# Side-chain replacements in a nanobody against the HigA antidote protein

The surface this nanobody covers on its target, a HigA family addiction module antidote protein, is mostly helical. It takes in a histidine-bearing loop near the N-terminus, the acidic helix that follows, and a patch of aromatic and aliphatic side chains from further along the chain.

Target sequence: MLQHAAHPGEVLKDELEELGITPTELARQIDVPANRMSQIIQGKRSITGDTALRLGHWFKTDPQFWMNLQAQFDLVAAQETAGETIQALPTRPTEQGASTQPR

Starting nanobody (VHH) sequence: QVQLVESGGGLVQPGGSLRLSCAASGFSIADSLMTWVRQAPGKGPEWIAVIDPAGNTKRTDSTKGRFTISRDNAKNTLYLQMTSLKPEDTALYYCAKLSMLTGRIRSRGPGTQVTVSS

Computed backbone of the complex, before any changes:
Amino acid sequence: MLQHAAHPGEVLKDELEELGITPTELARQIDVPANRMSQIIQGKRSITGDTALRLGHWFKTDPQFWMNLQAQFDLVAAQETAGETIQALPTRPTEQGASTQPR
Amino acid sequence: QVQLVESGGGLVQPGGSLRLSCAASGFSIADSLMTWVRQAPGKGPEWIAVIDPAGNTKRTDSTKGRFTISRDNAKNTLYLQMTSLKPEDTALYYCAKLSMLTGRIRSRGPGTQVTVSS
């Protein structure tokens, strides 16, 4: 299903480069620690809901954009790390004996 | 340095097919929102299709499903498969990297000419 996803920090880096604004200045304007911003840009830290709201406000965009990027990245990363192990786990049991639908 | 270079254009008869290629360097197509755009003489640019990092695609209705965007992440190359070509498809075709936040073109190639004529 999911084959690849960019880290949200890479997307943010691209936007800041287009605007000519440093990550440090953005961090100051949205009131987050500069090291948090740096770690996000480097792909070492996830974007949380709090950060997504601050970015959405600053960029005048839907904060859901950032949360969707993070969610896609997290799923792809988890798939790469544990996907085969997870696929081997059981799934929810089917309700016993109650089906009236054709097989 | 970000660079995009298209190839595969040329002269083709109506009803023919072409596959355009767009070789990218300086960035990863896998991480990018990528698009094909065409511009016919005397007309404004027209987007054709887009592909996102997850591999989801969308395409313009105006080509009636005849053009398909794809990519090969290992080769860092974007493709446009064109079929059932018509004279009105004659245009300069170029690929571009888009901002995922705004949809604006960040970088584009010089384009490859496609000419559909008898």
């Amino acid at each position: 299903m999911l084959q690849h996803a960019a880290h949200p920090g890479e997307v943010l880096k691209d936007e800041l480069e287009e605007l000519g604004i440093t990550p440090t200045e953005l961090a100051r304007q949205i009131d987050v620690p500069a090291n948090r911003m740096s770690q996000i840009i480097q792909g070492k830290r996830s974007i949380t809901g709090d950060t997504a709201l601050r970015l959405g406000h600053w960029f005048k965009t839907d904060p859901q954009f950032w949360m969707n990027l993070q969610a896609q990245f997290d799923l792809v990363a988890a798939q790469e790390t544990a996907g085969e192990t997870i696929q081997a786990l059981p799934t929810r049991p089917t309700e016993q004996g109650a089906s009236t639908q054709p097989r | 340095q970000v660079q995009l270079v298209e190839s595969g254009g040329g002269l083709v008869q109506p009803g023919g097919s072409l596959r355009l290629s767009c070789a990218a360097s300086g960035f990863s197509i896998a991480d990018s929102l990528m698009t094909w755009v065409r511009q016919a003489p005397g007309k404004g640019p027209e987007w054709i299709a887009v592909i996102d990092p997850a591999g989801n695609t969308k395409r313009t209705d105006s080509t009636k499903g005849r053009f398909t965007i794809s990519r090969d992440n290992a080769k860092n190359t974007l493709y446009l498969q064109m079929t059932s070509l018509k004279p009105e498809d004659t245009a300069l075709y170029y690929c571009a990297k888009l901002s995922m936040l705004t949809g604006r073109i960040r970088s584009r190639g010089p384009g490859t000419q496609v000419t559909v004529s008898s």

All structures and effects on binding described here are computed, not measured. Numbering runs sequentially along each chain and follows no antibody scheme. Each variant is built on and compared with the working design, meaning the best design up to that point.

## A54L

The model predicts that A54L leaves the interface about as strong as before. In the binder's CDR2, Ala54 only grazes target Leu2 and His4, while the longer leucine reaches target Gln72 and rests against it. That contact brings no clear advantage, so the starting sequence remains the working design.

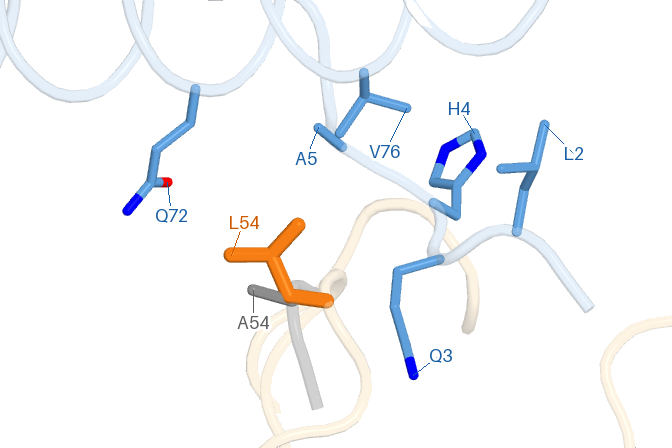
A54L near target Leu2, His4 and Gln72, with the old side chain in gray, the new one in orange and target residues in blue. Each close-up shows one of several predicted models, with close polar atoms joined by dashes; the text follows the consensus of the predictions, so the two can differ.

## K97R

Under K97R, predicted affinity moves downward. Lys97 in the binder's CDR3 forms a salt bridge with target Asp14, and with arginine the model cannot place the binder reliably. Both side chains are positive, so charge alone appears insufficient, and the broader guanidinium group may fit poorly. Lys97 stays.

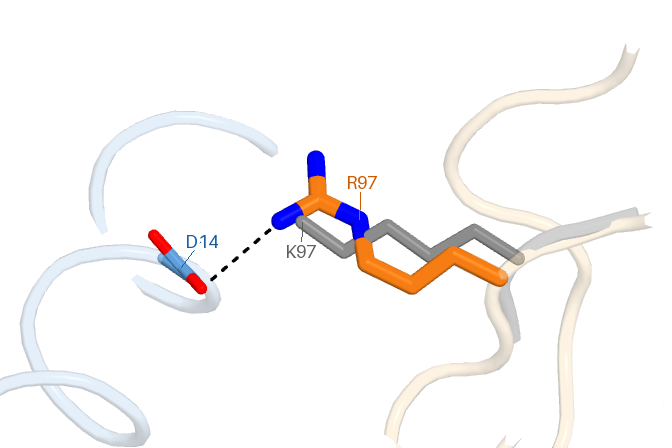
K97R beside target Asp14.

## A30H

The A30H change seems to do little for predicted binding. Ala30 in the binder's CDR1 lies against target His4. Histidine keeps that packing and adds a backbone hydrogen bond to the same residue, but the bond brings no evident gain and the replacement is not carried forward.

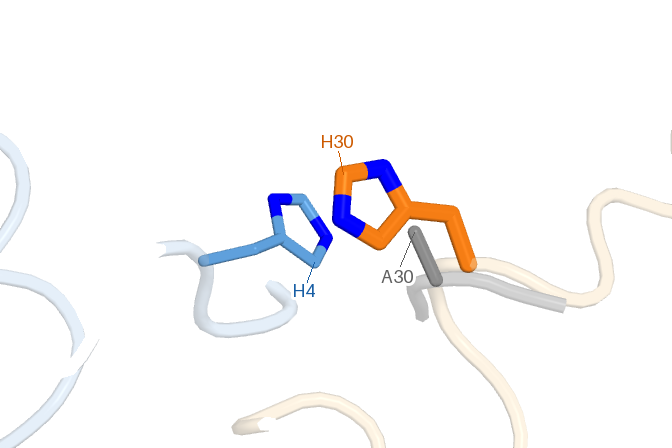
A30H beside target His4.

## P53M

According to the model, P53M weakens the interface. Pro53 in CDR2 makes only glancing contact with target His4, Ala5 and Ala6, yet the methionine variant has no dependable pose. Proline may matter for holding the loop's shape, or methionine may be too long for the space. The working design keeps Pro53.

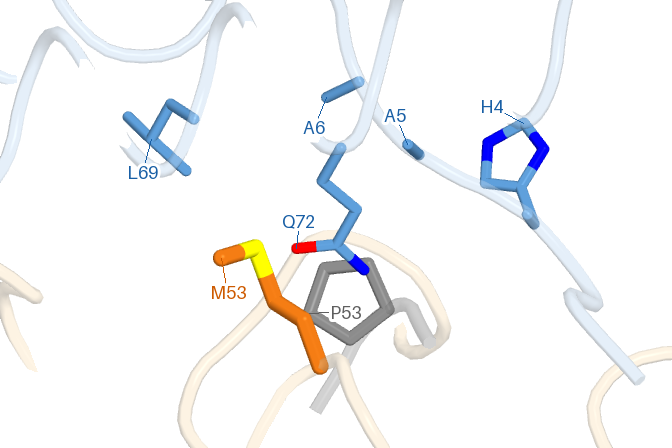
P53M with target His4, Ala5, Ala6, Leu69 and Gln72.

## A30R

Under A30R, predicted affinity hardly moves. Arginine packs against target His4, as alanine does, and also hydrogen-bonds to it. Elsewhere, binder Leu101 loses contact with target Trp66. As with histidine, an added polar contact at this position yields no net benefit, and arginine is not adopted.

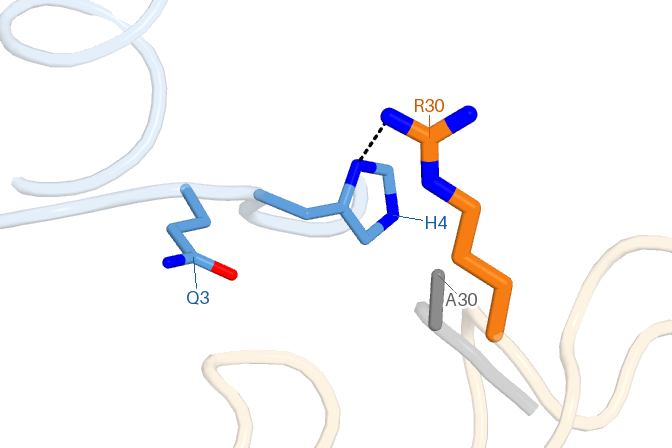
A30R next to target Gln3 and His4.

## R106P

The R106P change seems to hurt modelled binding. Arg106 in CDR3 lies along target Glu18 and forms a salt bridge with it, whereas the proline variant cannot be placed with confidence. Proline removes the positive charge and restricts the backbone, and either could be responsible. Arg106 is retained.

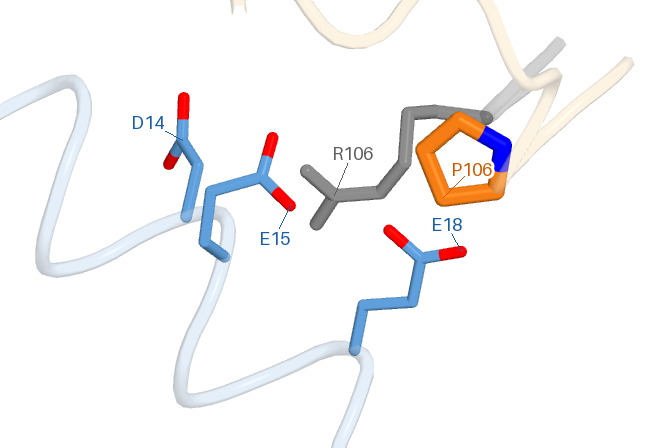
R106P with target Asp14, Glu15 and Glu18.

## D31F

The model predicts a weaker interface with D31F. Asp31 in CDR1 hydrogen-bonds to target His4 and sits against target Ala6. With phenylalanine, the binder's position becomes uncertain. The ring cannot make that hydrogen bond and may be too bulky beside the target's loop, so Asp31 stays.

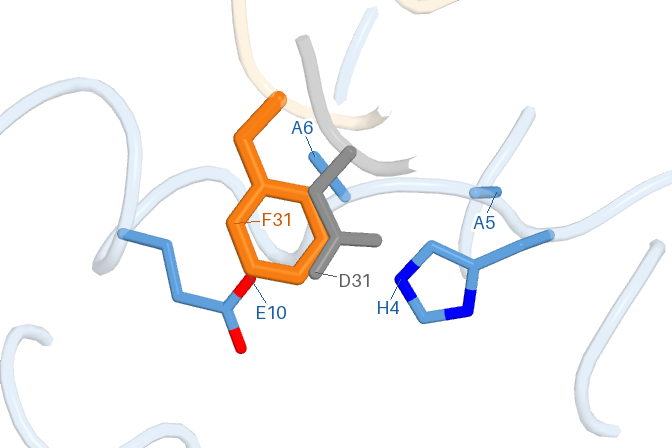
D31F with target His4, Ala5, Ala6 and Glu10.

## A30I

Under A30I, predicted affinity moves upward. Isoleucine packs against target His4 just as alanine does, while binder Leu101 loses its contact with target Trp66, so the contacts alone do not explain the gain. A branched nonpolar side chain may cover the histidine ring more snugly than alanine or the polar alternatives. A30I enters the working design.

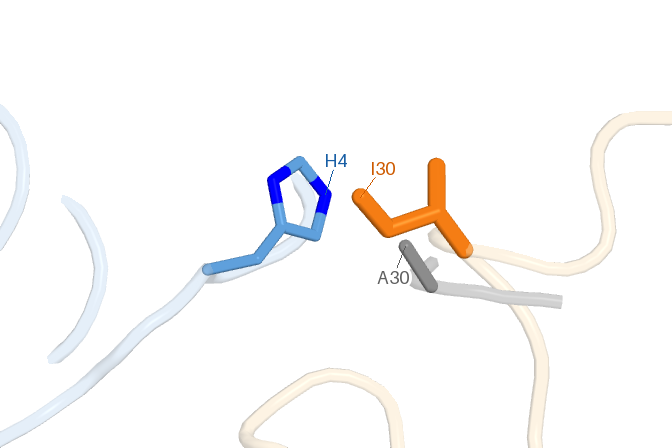
A30I beside target His4.

## L101K

The L101K change seems to hurt predicted binding severely. Leu101 in CDR3 nestles among target Glu15, Phe59, Thr61 and Phe65, and the lysine variant has no reliable pose. Although Glu15 offers an opposite charge, the site is largely aromatic, and burying an ammonium group there is probably costly. Lysine is not carried forward.

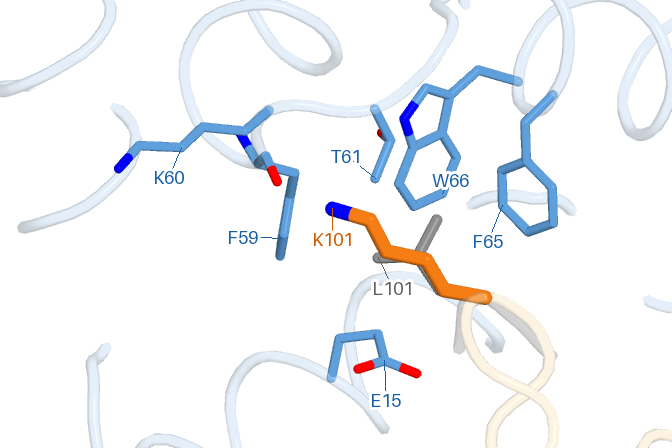
L101K, with the variant laid onto the earlier design's pose, among target Glu15, Phe59, Thr61, Phe65 and Trp66.

## L101I

In the model, L101I weakens the interface. Isoleucine keeps leucine's contacts with target Glu15, Phe59 and Phe65, and trades Thr61 for Trp66. Such similar contacts do not account for the drop. The two side chains are equal in size, which suggests that branching next to the backbone suits this site less well. The working design is unchanged.

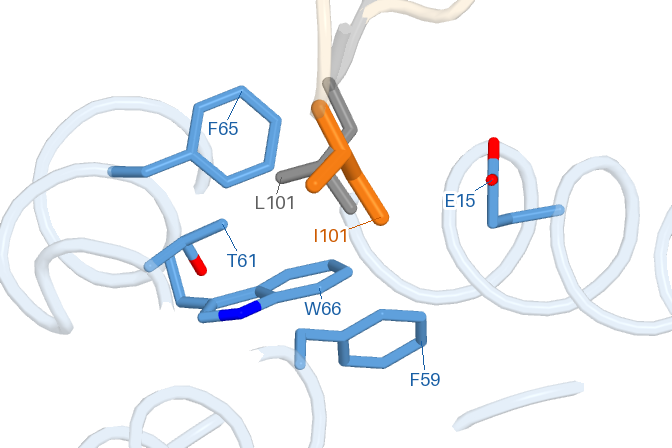
L101I among target Glu15, Phe59, Thr61, Phe65 and Trp66.

## M100D

Under M100D, predicted affinity falls steeply. Met100 in CDR3 rests on target Val11, and with aspartate the model finds no convincing placement. The replacement removes a flexible nonpolar side chain and brings a negative charge toward an already acidic helix, both likely penalties. Met100 is kept.

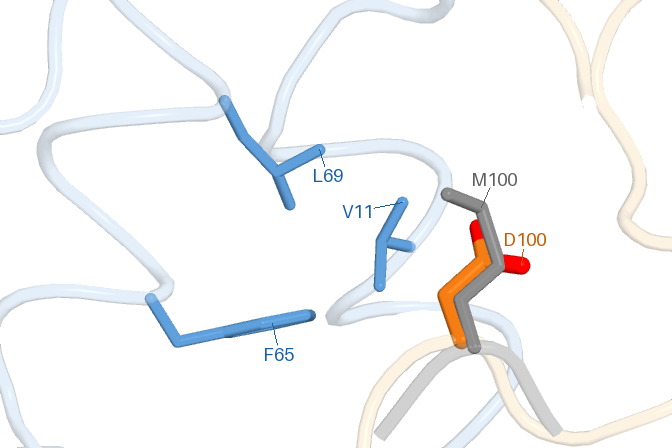
M100D with target Val11, Phe65 and Leu69.

## D31Q

The D31Q change seems to hurt computed binding. Glutamine preserves the packing against target Ala6 but loses aspartate's hydrogen bond to target His4. Taken with the phenylalanine result, this suggests that the position favors aspartate's short reach or its charge, and that polarity is not enough. Asp31 remains.

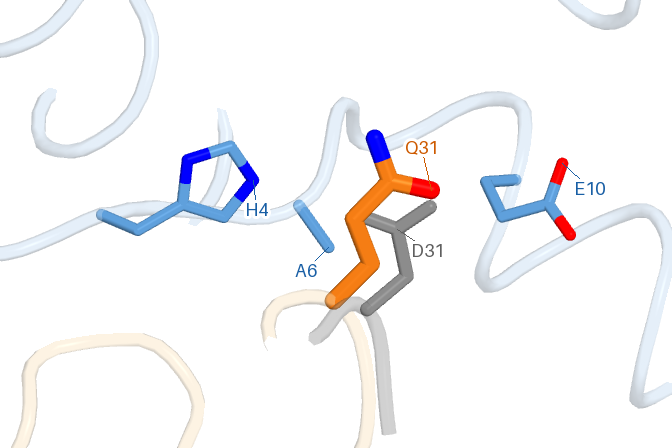
D31Q near target His4, Ala6 and Glu10.

## K97N

The model says K97N weakens the interface. The salt bridge from lysine to target Asp14 disappears, and asparagine holds no lasting contact with the target, presumably because it is shorter and uncharged. A new hydrogen bond from binder Arg71 to target Gln3 does not make up the difference. Lys97 stays.

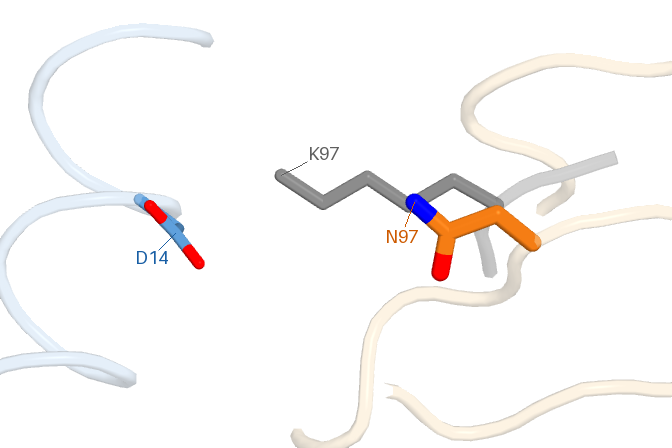
K97N beside target Asp14.

## A54L on the A30I background

Under A54L, with Ile30 now present, predicted affinity moves upward. Ala54 only brushes target Leu2, His4 and Gln72. With leucine the binder shifts its pose, and the side chain settles against target Phe65, Asn68, Leu69 and Gln72, a partly nonpolar helical surface that plausibly rewards the larger hydrocarbon group.

Other contacts rearrange too. Binder Ile30 gains packing against target Ala5 and Ala6, binder Asp31 exchanges its contacts with target His4 and Ala6 for a hydrogen bond to the backbone of target His7, and binder Leu101 leaves target Glu15. The same replacement is about neutral with Ala30, so its benefit appears to depend on Ile30, perhaps because both side chains support the shifted pose. The working design becomes A30I + A54L.

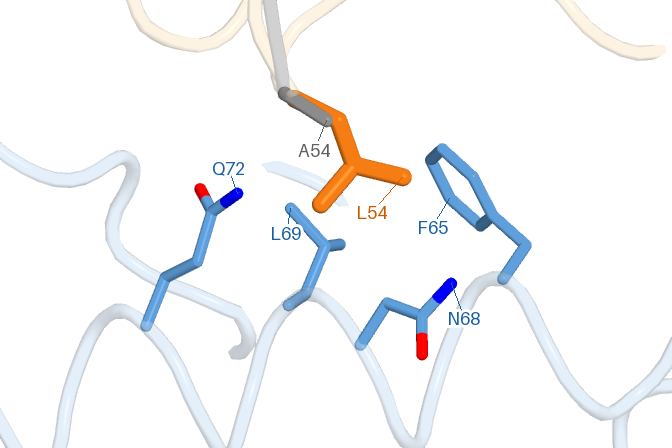
A54L, with the old binder laid onto the new pose, against target Phe65, Asn68, Leu69 and Gln72.

## S99Y

The S99Y change seems to hurt predicted binding. In the working design, Ser99 of CDR3 just skims target Glu15 and Glu18. Tyrosine packs against Glu18, and binder Leu101 gains a backbone hydrogen bond to Glu15. However, binder Leu54 loses target Gln72, and binder Arg106 loses its hydrogen bond to the backbone of target Asp14 and its salt bridge with Glu15. The large ring may disturb better contacts than it creates, and Ser99 is retained.

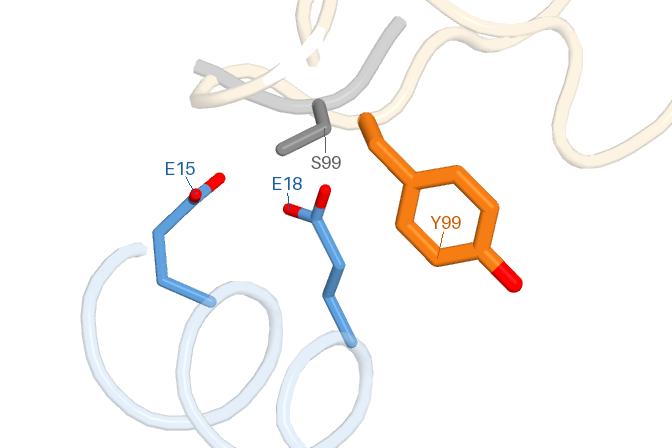
S99Y beside target Glu15 and Glu18.

## L101F

The model predicts that L101F strengthens the interface. In the shifted pose, binder Leu101 touches target Leu19 and Phe59. Phenylalanine gives up Leu19, keeps Phe59, and reaches target Glu15, Thr61 and Trp66. A broad, uncharged ring probably fills this aromatic site more completely, which fits the poorer results for lysine and isoleucine. L101F joins the working design.

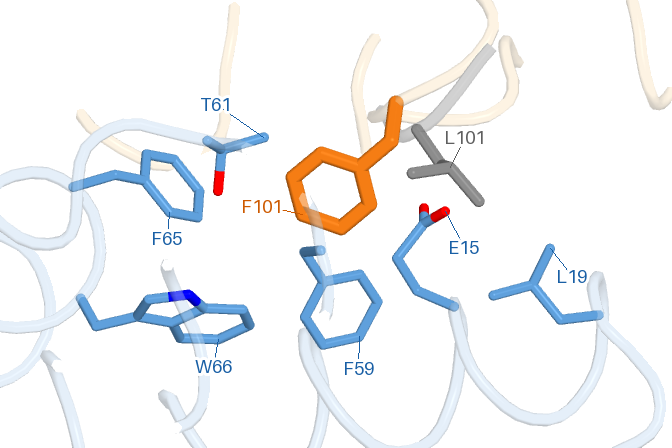
L101F among target Glu15, Leu19, Phe59, Thr61, Phe65 and Trp66.

## R106Y

Under R106Y, expected affinity moves downward. Binder Arg106 now forms salt bridges with target Asp14, Glu15 and Glu18, hydrogen-bonds to the Asp14 backbone and lies against Glu18. Tyrosine retains only the Glu18 packing. Binder Ser99 picks up a hydrogen bond to Glu15, but this apparently cannot replace the charge pairing. Arg106 stays.

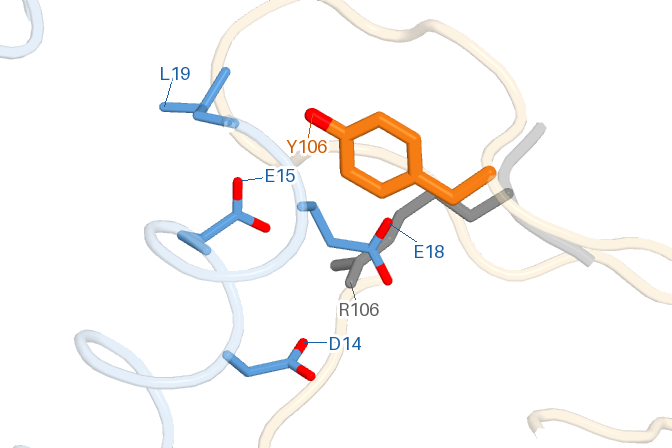
R106Y with target Asp14, Glu15, Glu18 and Leu19.

## K97N on the A30I + A54L + L101F background

The K97N change seems to hurt modelled binding on this background too. Asparagine again loses the salt bridge with target Asp14 and finds no stable partner. Binder Arg106 also loses its salt bridge with Asp14, while binder Ser99 gains a hydrogen bond to target Glu15. Lysine appears useful both before and after the pose shift, and it is kept.

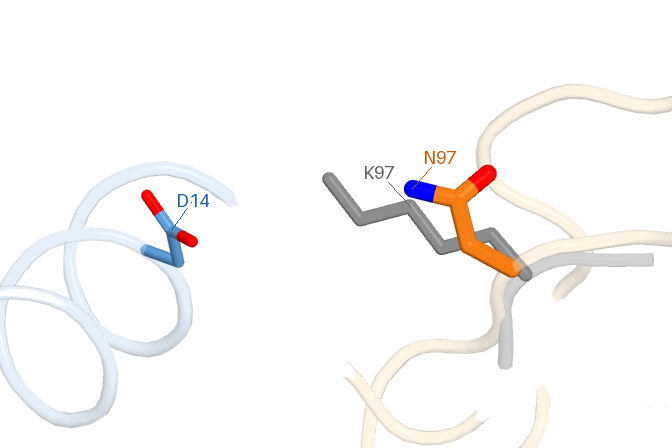
K97N next to target Asp14.

## R106H

According to the model, R106H weakens the interface. Histidine still rests against target Glu18 but lacks arginine's salt bridges and its hydrogen bond to the backbone of target Asp14. Glu18 gains a salt bridge with binder Lys97 and a hydrogen bond from binder Ser99, without offsetting the loss. Short and mostly neutral, histidine probably cannot span the acidic cluster, and it is not adopted.

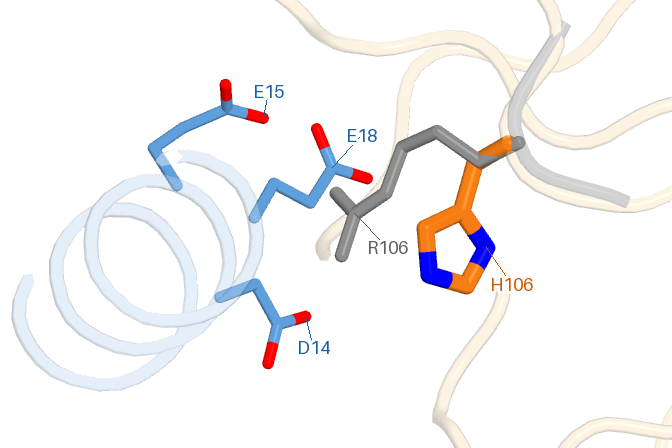
R106H with target Asp14, Glu15 and Glu18.

## A30I + A54L + L101F

The best design overall carries A30I + A54L + L101F. It is predicted to bind far better than the starting nanobody, and its interface is modelled with confidence.

Final sequence: QVQLVESGGGLVQPGGSLRLSCAASGFSIIDSLMTWVRQAPGKGPEWIAVIDPLGNTKRTDSTKGRFTISRDNAKNTLYLQMTSLKPEDTALYYCAKLSMFTGRIRSRGPGTQVTVSS

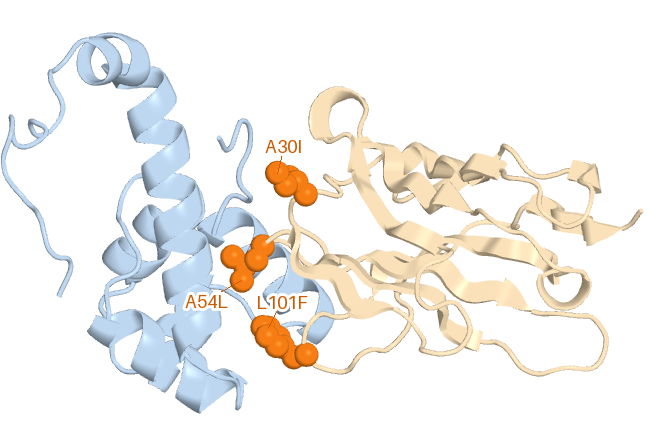
The whole final complex, with the target in pale blue, the binder in pale orange and the side chains changed by A30I + A54L + L101F as orange spheres.

The predictions favor a binder that covers the target's nonpolar surface and meets its acidic helix with positive charge. For packing, they prefer an aromatic ring at binder position 101 against target Phe59 and Trp66, and methionine at 100, which in the final pose lies against target Glu15 and Phe65. Isoleucine at 30 covers the target loop from His4 to Ala6. With it present, leucine at 54 is favored against the target helix bearing Phe65 and Leu69.

For charge pairing, the predictions favor lysine at binder position 97, opposite target Asp14, and arginine at 106, spanning target Asp14, Glu15 and Glu18. They also support keeping the binder's small Ser99, its Pro53, which ends up against target Val11, and its Asp31. That aspartate finishes close to the like charge of target Glu10, however, and its alternatives are compared only before the pose shift.

The changes to avoid most, by these predictions, are aspartate at binder position 100 and lysine at 101, which put charge where nonpolar packing is wanted. Also disfavored are neutral replacements at 97 or 106, arginine at 97, isoleucine at 101, and the larger side chains tried at 31, 53 and 99.